Substitutions in a minibinder against a Bacillota recombinase

The starting design was a helical minibinder of 79 residues, modelled against a Bacillota protein containing a resolvase/invertase-type recombinase catalytic domain. All structures and binding outcomes here were computed, and none was measured in an experiment.

Target sequence: MNKKSAWIYCRIDAPEDIHGALKGQYERLETYASQMGFSVVGSSQDLGSGLHFDRPGLQAVLEAAKAESFQILLVDSVSRIGRDMAKTMNFIQTINGCRISIYSPMEGKIKLSDFIMPPFQLR

Starting binder sequence: SSEEEKKIRFLEKLLKMGEKKLSPEAREFLEEDIEEVKKDPKVDLFLYLLDYRMMVKNEGGELTKEEFEELVKEVKKIQ

This is the structural model for those sequences.
């Protein structure tokens, strides 16, 4: 009855998806959504480096989040969001601020608290 | 470069530690991560360490605070 709506985001670091890796990510996430009882309402994808966050597919996630179009973001792993620590944490914080939870088949529910480092004296 | 080689060896260490802690599917994904890092080694190893901890937790295991802190120290020595 109260199925949560989900958005699927996929990314590979390549100029083309010659080997069907984006399709593979999408299919895994669609299966995962079914298993979790989520309703998939949209998707986007990117071809490119995870170091830059101005990717059009990732921006589509942010636009849909601000429009309150979905409640769950599905990614194959946190590395699909990005490969820059600070930018990835900022994206997660932004998405959580829109009341959206992030899930991965490999990592489960991704929480900002998962990025807490032990206190070490750096100098 | 030496730093790039050290990053790859660190990730391979995580893969070996994961032989008993991760499903075959999660280990396969970590192998794919290693191949992506070989293509673009200017990555932050802390992200991969945190990703590994999350995968272990998702499998019902955990890294102790002490185990995690030792891995953090290793990453700091590399980058």
């Amino acid at each position: 009855m109260n199925k949560k709506s989900a958005w699927i985001y996929c990314r590979i670091d390549a100029p083309e998806d010659i080997h069907g890796a984006l399709k593979g990510q999408y299919e895994r996430l669609e299966t995962y959504a079914s298993q979790m009882g989520f309703s998939v309402v949209g998707s986007s994808q990117d071809l490119g480096s995870g170091l830059h966050f101005d990717r059009p597919g990732l921006q589509a996630v942010l636009e849909a989040a601000k429009a309150e179009s979905f409640q769950i973001l599905l990614v194959d792993s946190v590395s699909r969001i990005g490969r820059d620590m600070a930018k990835t944490m900022n994206f997660i914080q932004t998405i959580n601020g829109c009341r959206i939870s992030i899930y991965s088949p490999m990592e489960g529910k991704i929480k900002l608290s998962d990025f807490i480092m032990p206190p070490f004296q750096l100098r | 470069s030496s730093e790039e080689e050290k990053k790859i060896r660190f990730l391979e260490k995580l893969l070996k530690m994961g032989e008993k802690k991760l499903s075959p599917e999660a280990r396969e994904f970590l192998e794919e991560d290693i191949e992506e890092v070989k293509k673009d080694p200017k990555v932050d190893l802390f992200l991969y360490l945190l990703d590994y901890r999350m995968m272990v937790k998702n499998e019902g295991g955990e890294l102790t605070k002490e185990e995690f802190e030792e891995l953090v120290k290793e990453v700091k020595k590399i980058q």

The binder lay with helices 2 and 3 across the target. On helix 2, Phe29 touched target Ser77 and Met106, while Asp33 and Glu36 formed salt bridges in the basic patch of target Arg80 and Arg83. On helix 3, Leu47 and Leu50 covered target Met85 and Phe115, and Asp51, Met54, Met55 and Asn58 ran alongside target Met106 and Glu107. Helix 4 rested against target Met117, Pro118 and Phe120. Every substitution was made in the binder, and each mutant was built from and compared with the working design, meaning the best design up to that point.

1. The first mutant combined Leu47→Tyr and Met55→Ile in helix 3. Leu47 had lain against target Arg83, Met85 and Phe115, and Met55 against target Met106. Predicted binding was greatly reduced, and the starting design was retained. The mutant could not be placed reliably on the target, so there were no new contacts to interpret, and neither substitution could be blamed individually.

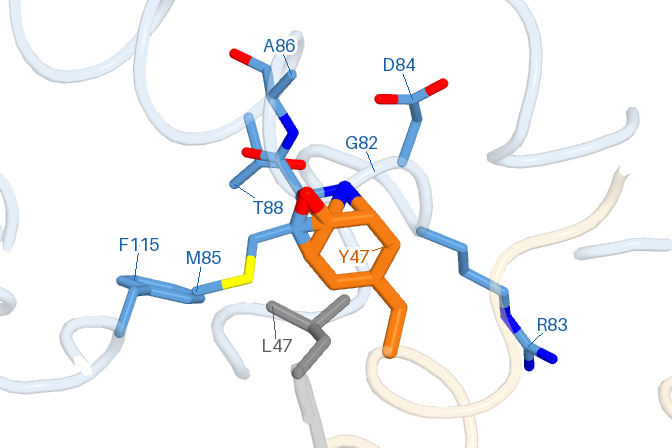
Leu47→Tyr near target Arg83, Met85 and Phe115, with the old side chain in gray, the new one in orange and target residues in blue. The close-ups each come from a single predicted structure, whose polar contacts are dashed; the description keeps to bonds found in a majority of the models.

2. Asn58→Glu changed a helix 3 residue that had hydrogen-bonded to the backbone of target Pro105 and Met106 and touched target Glu107. This mutant scored far below the working design and gave no dependable binding geometry. Glutamate cannot donate hydrogen bonds as an amide does, so it probably gave up the backbone interactions while bringing negative charge close to an acidic residue.

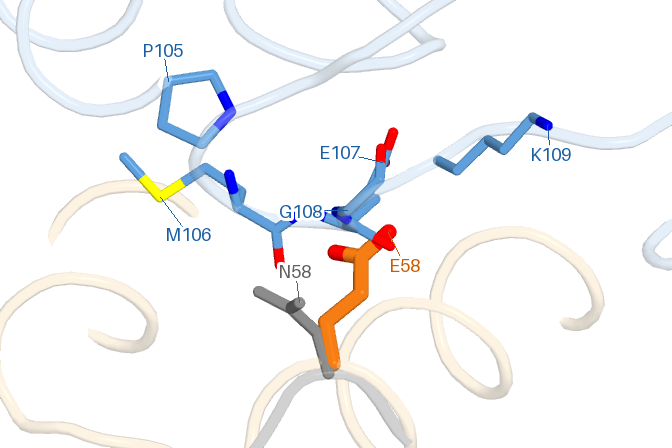
Asn58→Glu, overlaid on the earlier design's pose, beside target Pro105, Met106 and Glu107.

3. Phe29→Asn in helix 2 came with Asp51→Asn in helix 3. Phe29 had touched target Ser77 and Met106, and Asp51 had sat against target Val78 and the similarly charged Glu107. The pair was predicted to boost binding greatly, and this mutant became the working design. Asn29 hydrogen-bonded to target Ser77 and Ser79 while still touching Met106, and Asn51 kept the contact with target Val78. Better polar pairing and relief of charge repulsion were both plausible causes, which this mutant could not separate.

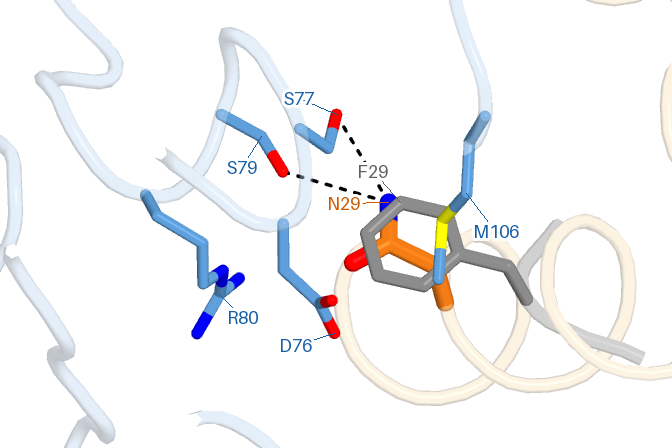
Phe29→Asn among target Ser77, Ser79 and Met106.

4. The next substitutions were Glu36→Phe and Met55→Glu. In the working design, Glu36 formed salt bridges with target Arg11, Arg80 and Arg83, close to the acidic Asp13, and Met55 touched target Met106 and Glu107. The mutant ranked far lower, and its position on the target was uncertain. Removing an acid from the arginine cluster could have been costly, as could adding one beside target Glu107.

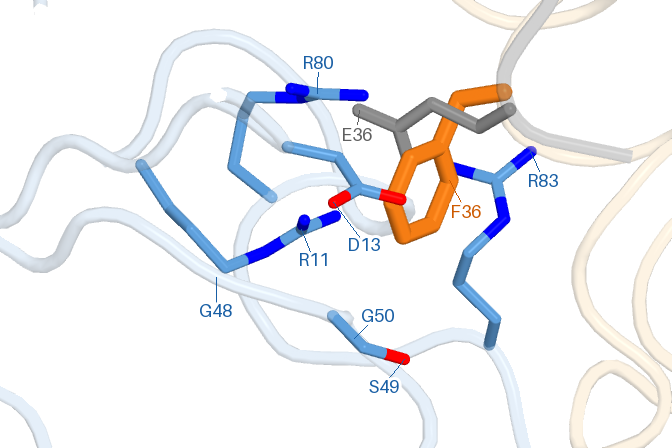
Glu36→Phe, superimposed on the earlier design's pose, with target Arg11, Asp13, Arg80 and Arg83.

5. Glu36→Tyr replaced the same salt-bridging residue, and Val72→Trp altered a helix 4 contact with target Met117. Predicted binding was essentially unchanged, and neither substitution was kept. Tyr36 lay against target Asp13 and Arg83, and Trp72 reached target Phe120 as well as Met117, but binder Asp33 and Lys39 lost polar contacts. Added aromatic packing, or less repulsion from target Asp13, may have offset the missing salt bridges.

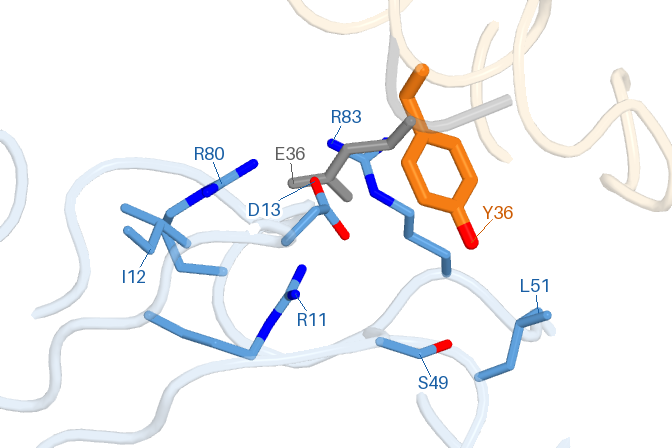
Glu36→Tyr beside target Arg11, Asp13, Arg80 and Arg83.

6. Glu25→Val and Glu36→Trp removed two acids from helix 2, one touching target Arg28 and the other engaging the arginine cluster. The mutant scored below the working design. Val25 touched target Arg28 and Met106, while Trp36 met target Asp13 and Ala14 and none of the arginines. Binder Asn29 and Asp33 also lost their hydrogen bonds to the target serines, suggesting a disturbed fit along the helix.

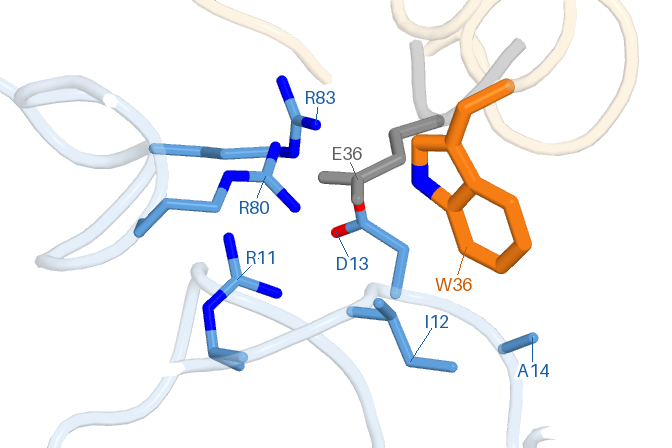
Glu36→Trp with target Asp13, Ala14 and the nearby arginines.

7. Asn29→Phe restored the original residue at a position that had been hydrogen-bonding to target Ser77 and Ser79. Predicted binding was reduced, so Asn29 stayed. The ring touched target Asp76, Ser77, Arg80 and Met106 but could not replace the hydrogen bonds, and it probably suited this largely polar patch less well. The reversal showed that Phe29→Asn had contributed to the gain in mutant 3.

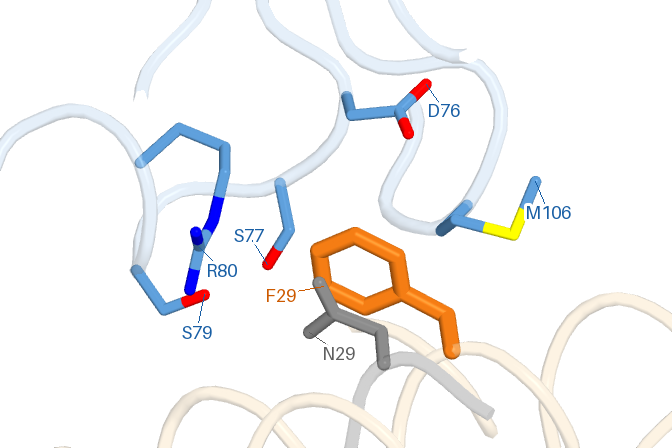
Asn29→Phe near target Asp76, Ser77, Ser79, Arg80 and Met106.

8. Asp40→Leu lay in the loop after helix 2, where the aspartate had touched target Leu51. The substitution was predicted to diminish binding sharply, and no reliable complex emerged. The old contact did not explain this, since two leucines might be expected to pack well. Aspartate may instead have supported the shape of the loop or complemented the nearby positive charge.

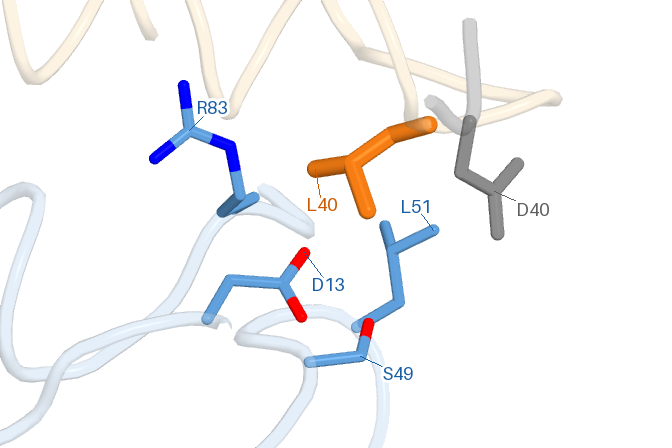
Asp40→Leu, placed on the earlier design's pose, near target Asp13, Leu51 and Arg83.

9. Met55→Ile was now made alone, at the helix 3 contact with target Met106 and Glu107. It ranked lower than the working design. Isoleucine kept both neighbours, but losses elsewhere included the hydrogen bond from Asn29 to target Ser79 and the salt bridge from Glu36 to target Arg83. A shorter, branched side chain may have shifted the seating of the binder.

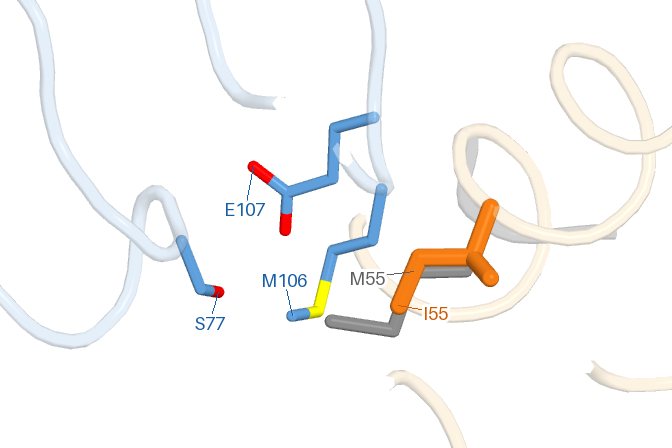
Met55→Ile beside target Ser77, Met106 and Glu107.

10. Asn51→Tyr put an aromatic ring on helix 3 where a small amide had touched target Val78. Predicted binding was much reduced, and the mutant had no trustworthy placement. The space near target Val78 and Glu107 probably could not accommodate a broad, rigid ring.

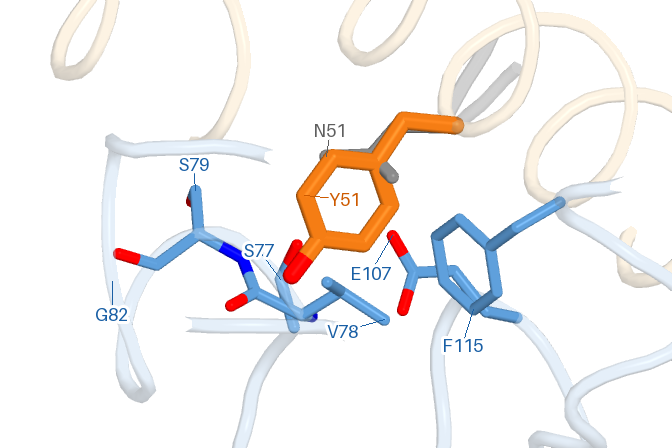
Asn51→Tyr, overlaid on the earlier design's pose, among target Val78, Ser79, Glu107 and Phe115.

11. Glu36→Thr shortened and neutralized the partner of target Arg11, Arg80 and Arg83. This mutant scored below the working design. Thr36 hydrogen-bonded to target Asp13 and still touched Arg83, but its salt bridges were gone, as were hydrogen bonds made by binder Asp33 and Lys39. The new bond apparently did not repay those losses.

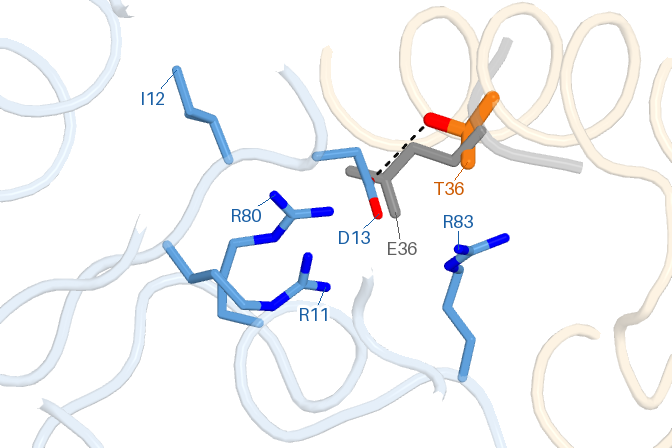
Glu36→Thr with target Arg11, Asp13, Arg80 and Arg83.

12. Leu47→Tyr returned as a single substitution, at the helix 3 contact with target Arg83, Met85 and Phe115. Predicted binding was improved, and the mutant became the working design. Tyr47 kept those neighbours, added target Val78, Gly82 and Thr88, and hydrogen-bonded to the backbone of target Val78 and Gly82. Its ring probably filled the pocket more fully while its hydroxyl satisfied backbone groups. The drop in mutant 1 therefore seemed to reflect the accompanying Ile55, the earlier residues at positions 29 and 51, or both.

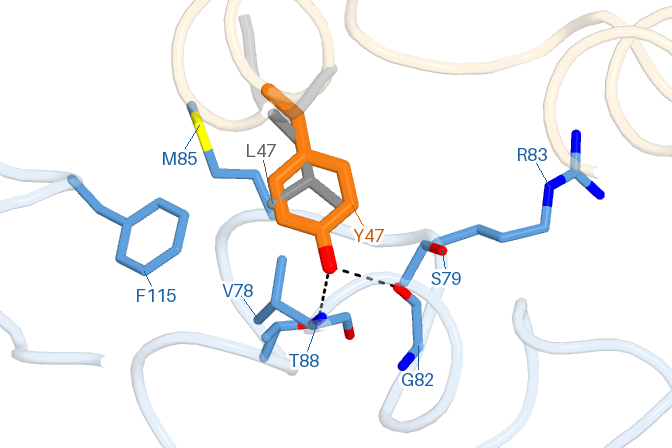
Leu47→Tyr among target Val78, Gly82, Arg83, Met85, Thr88 and Phe115.

13. Glu4→Lys was paired with Asn29→Ala. Glu4 in helix 1 had made no lasting target contact, whereas Asn29 now hydrogen-bonded to target Ser77 and touched Met106. The mutant ranked about level and was not adopted. Lys4 also found no steady partner, and Ala29 only grazed target Met106. Taken with mutant 7, this suggested that avoiding a bulky ring at position 29 mattered more than the hydrogen bond.

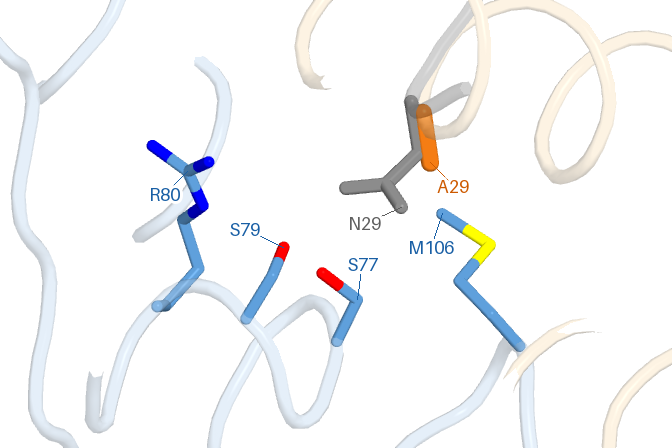
Asn29→Ala near target Ser77, Ser79 and Met106.

14. Met54→Phe altered a helix 3 residue lying against target Glu107, Asp114 and Phe115. It scored far below the working design. Phenylalanine touched the same residues, so the contacts left the drop unexplained. A flexible methionine may have followed this surface more closely than a flat ring could.

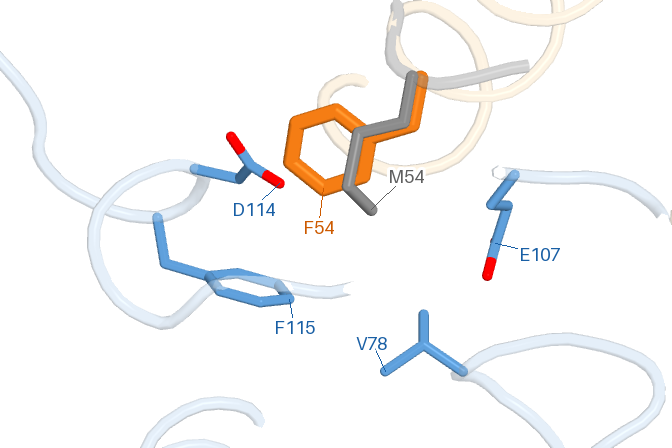
Met54→Phe beside target Val78, Glu107, Asp114 and Phe115.

15. Asp33→His and Val37→Glu moved an acidic group one turn along helix 2. Asp33 had made a hydrogen bond to target Ser79 and a salt bridge to Arg80, while Val37 had only brushed target Arg83. Together they were predicted to diminish binding greatly. His33 merely touched target Ser79, and Glu37 gained a salt bridge to target Arg83 as binder Glu36 lost its own. The new pairing thus seemed to displace an existing one, leaving the loss of Asp33 uncompensated.

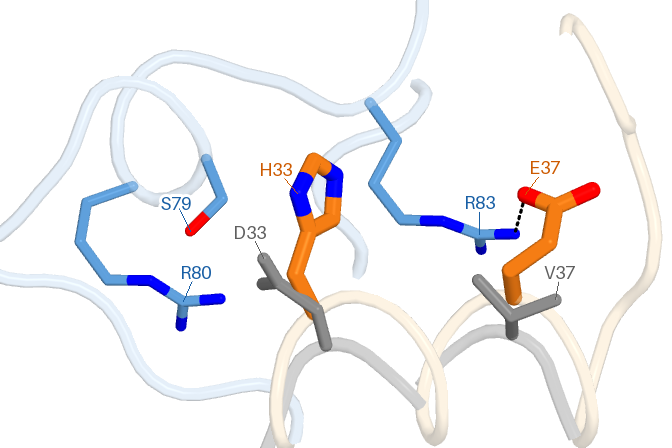
Asp33→His and Val37→Glu with target Ser79, Arg80 and Arg83.

16. Tyr47→Val and Asn51→Arg changed successive turns of helix 3. Tyr47 had occupied the pocket by target Gly82 and Met85, and Asn51 had touched target Val78. Predicted binding was about the same, so the working design stood. Val47 touched target Ser79, Arg83 and Met85 without the backbone hydrogen bonds, while Arg51 hydrogen-bonded to target Ser77 and formed a salt bridge with Glu107. The flexible, positive arginine may have made up for the missing tyrosine, although neither substitution was tested alone.

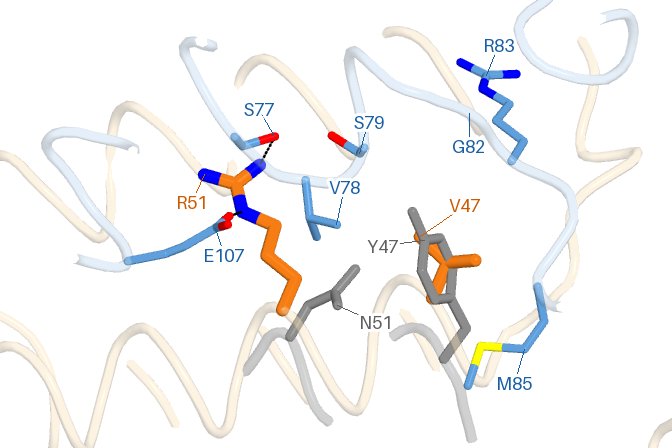
Tyr47→Val and Asn51→Arg among target Ser77, Val78, Arg83, Met85 and Glu107.

17. Glu25→Ala trimmed a helix 2 residue that by now made only glancing contact with target Arg28 and Met106. The mutant scored on a par with the working design and was not carried forward. Alanine skimmed the same residues, consistent with a peripheral position that contributed little.

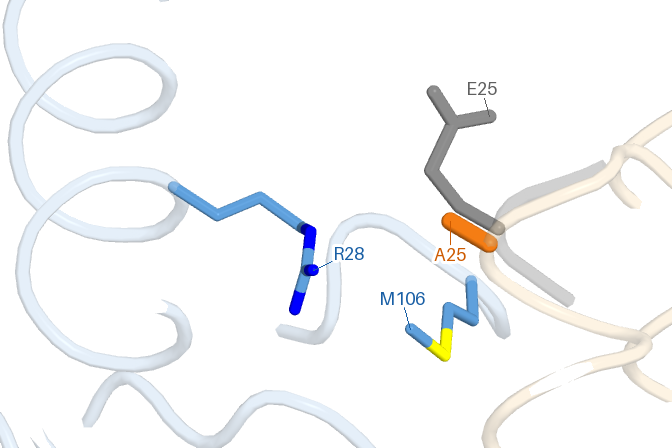
Glu25→Ala near target Arg28 and Met106.

18. Asp33→Phe was combined with Asn58→Glu. Asp33 had linked helix 2 to target Ser79 and Arg80, and Asn58 had linked helix 3 to the backbone of target Pro105 and Met106. The mutant ranked far lower and could not be positioned with confidence. Both polar links were presumably lost, but Asn58→Glu had already caused a large drop alone, so the separate effect of Phe33 remained unknown.

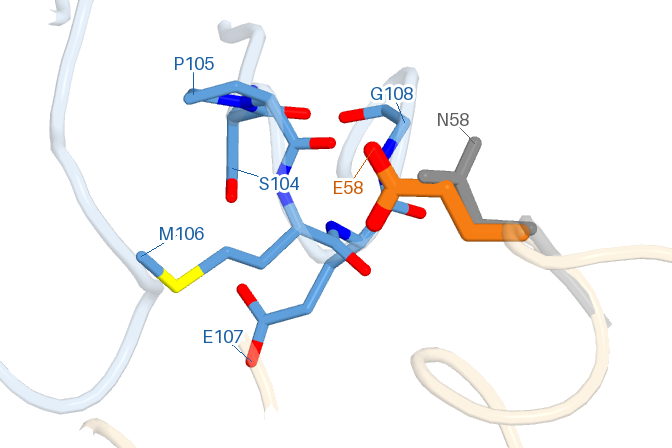
Asn58→Glu, superimposed on the earlier design's pose, with target Pro105, Met106 and Glu107.

The best design overall was mutant 12, which carried Phe29→Asn, Leu47→Tyr and Asp51→Asn. It ranked far higher than the starting design, and its interface was predicted with confidence.

Final binder sequence: SSEEEKKIRFLEKLLKMGEKKLSPEARENLEEDIEEVKKDPKVDLFYYLLNYRMMVKNEGGELTKEEFEELVKEVKKIQ

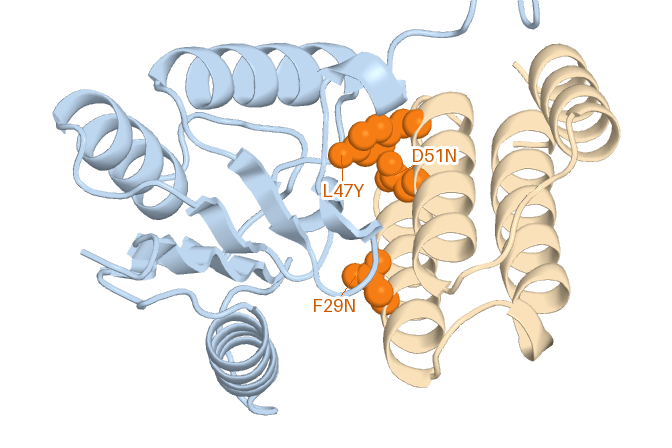
The whole final complex, with the target in pale blue, the binder in pale orange and the side chains that differ from the start as orange spheres.

The predictions favored an interface carried by helices 2 and 3. On helix 3, they favored tyrosine at position 47, packing by target Met85 and Phe115 while hydrogen-bonding to the target backbone, along with flexible methionines at 54 and 55 and asparagine at 58. Position 51, near target Glu107, suited a neutral amide, and arginine was tolerated there alongside Val47. On helix 2 and the following loop, they favored a small residue at 29, acids at 33 and 36 facing the target arginines, and aspartate at 40. Positions 4 and 25 appeared to matter little.

The predictions argued against aromatic rings at binder positions 29, 51 and 54, isoleucine at 55, leucine at 40, and probably negative charge near target Glu107. They also disfavored giving up the salt bridges of helix 2, a loss that was absorbed only when Tyr36 came together with Trp72.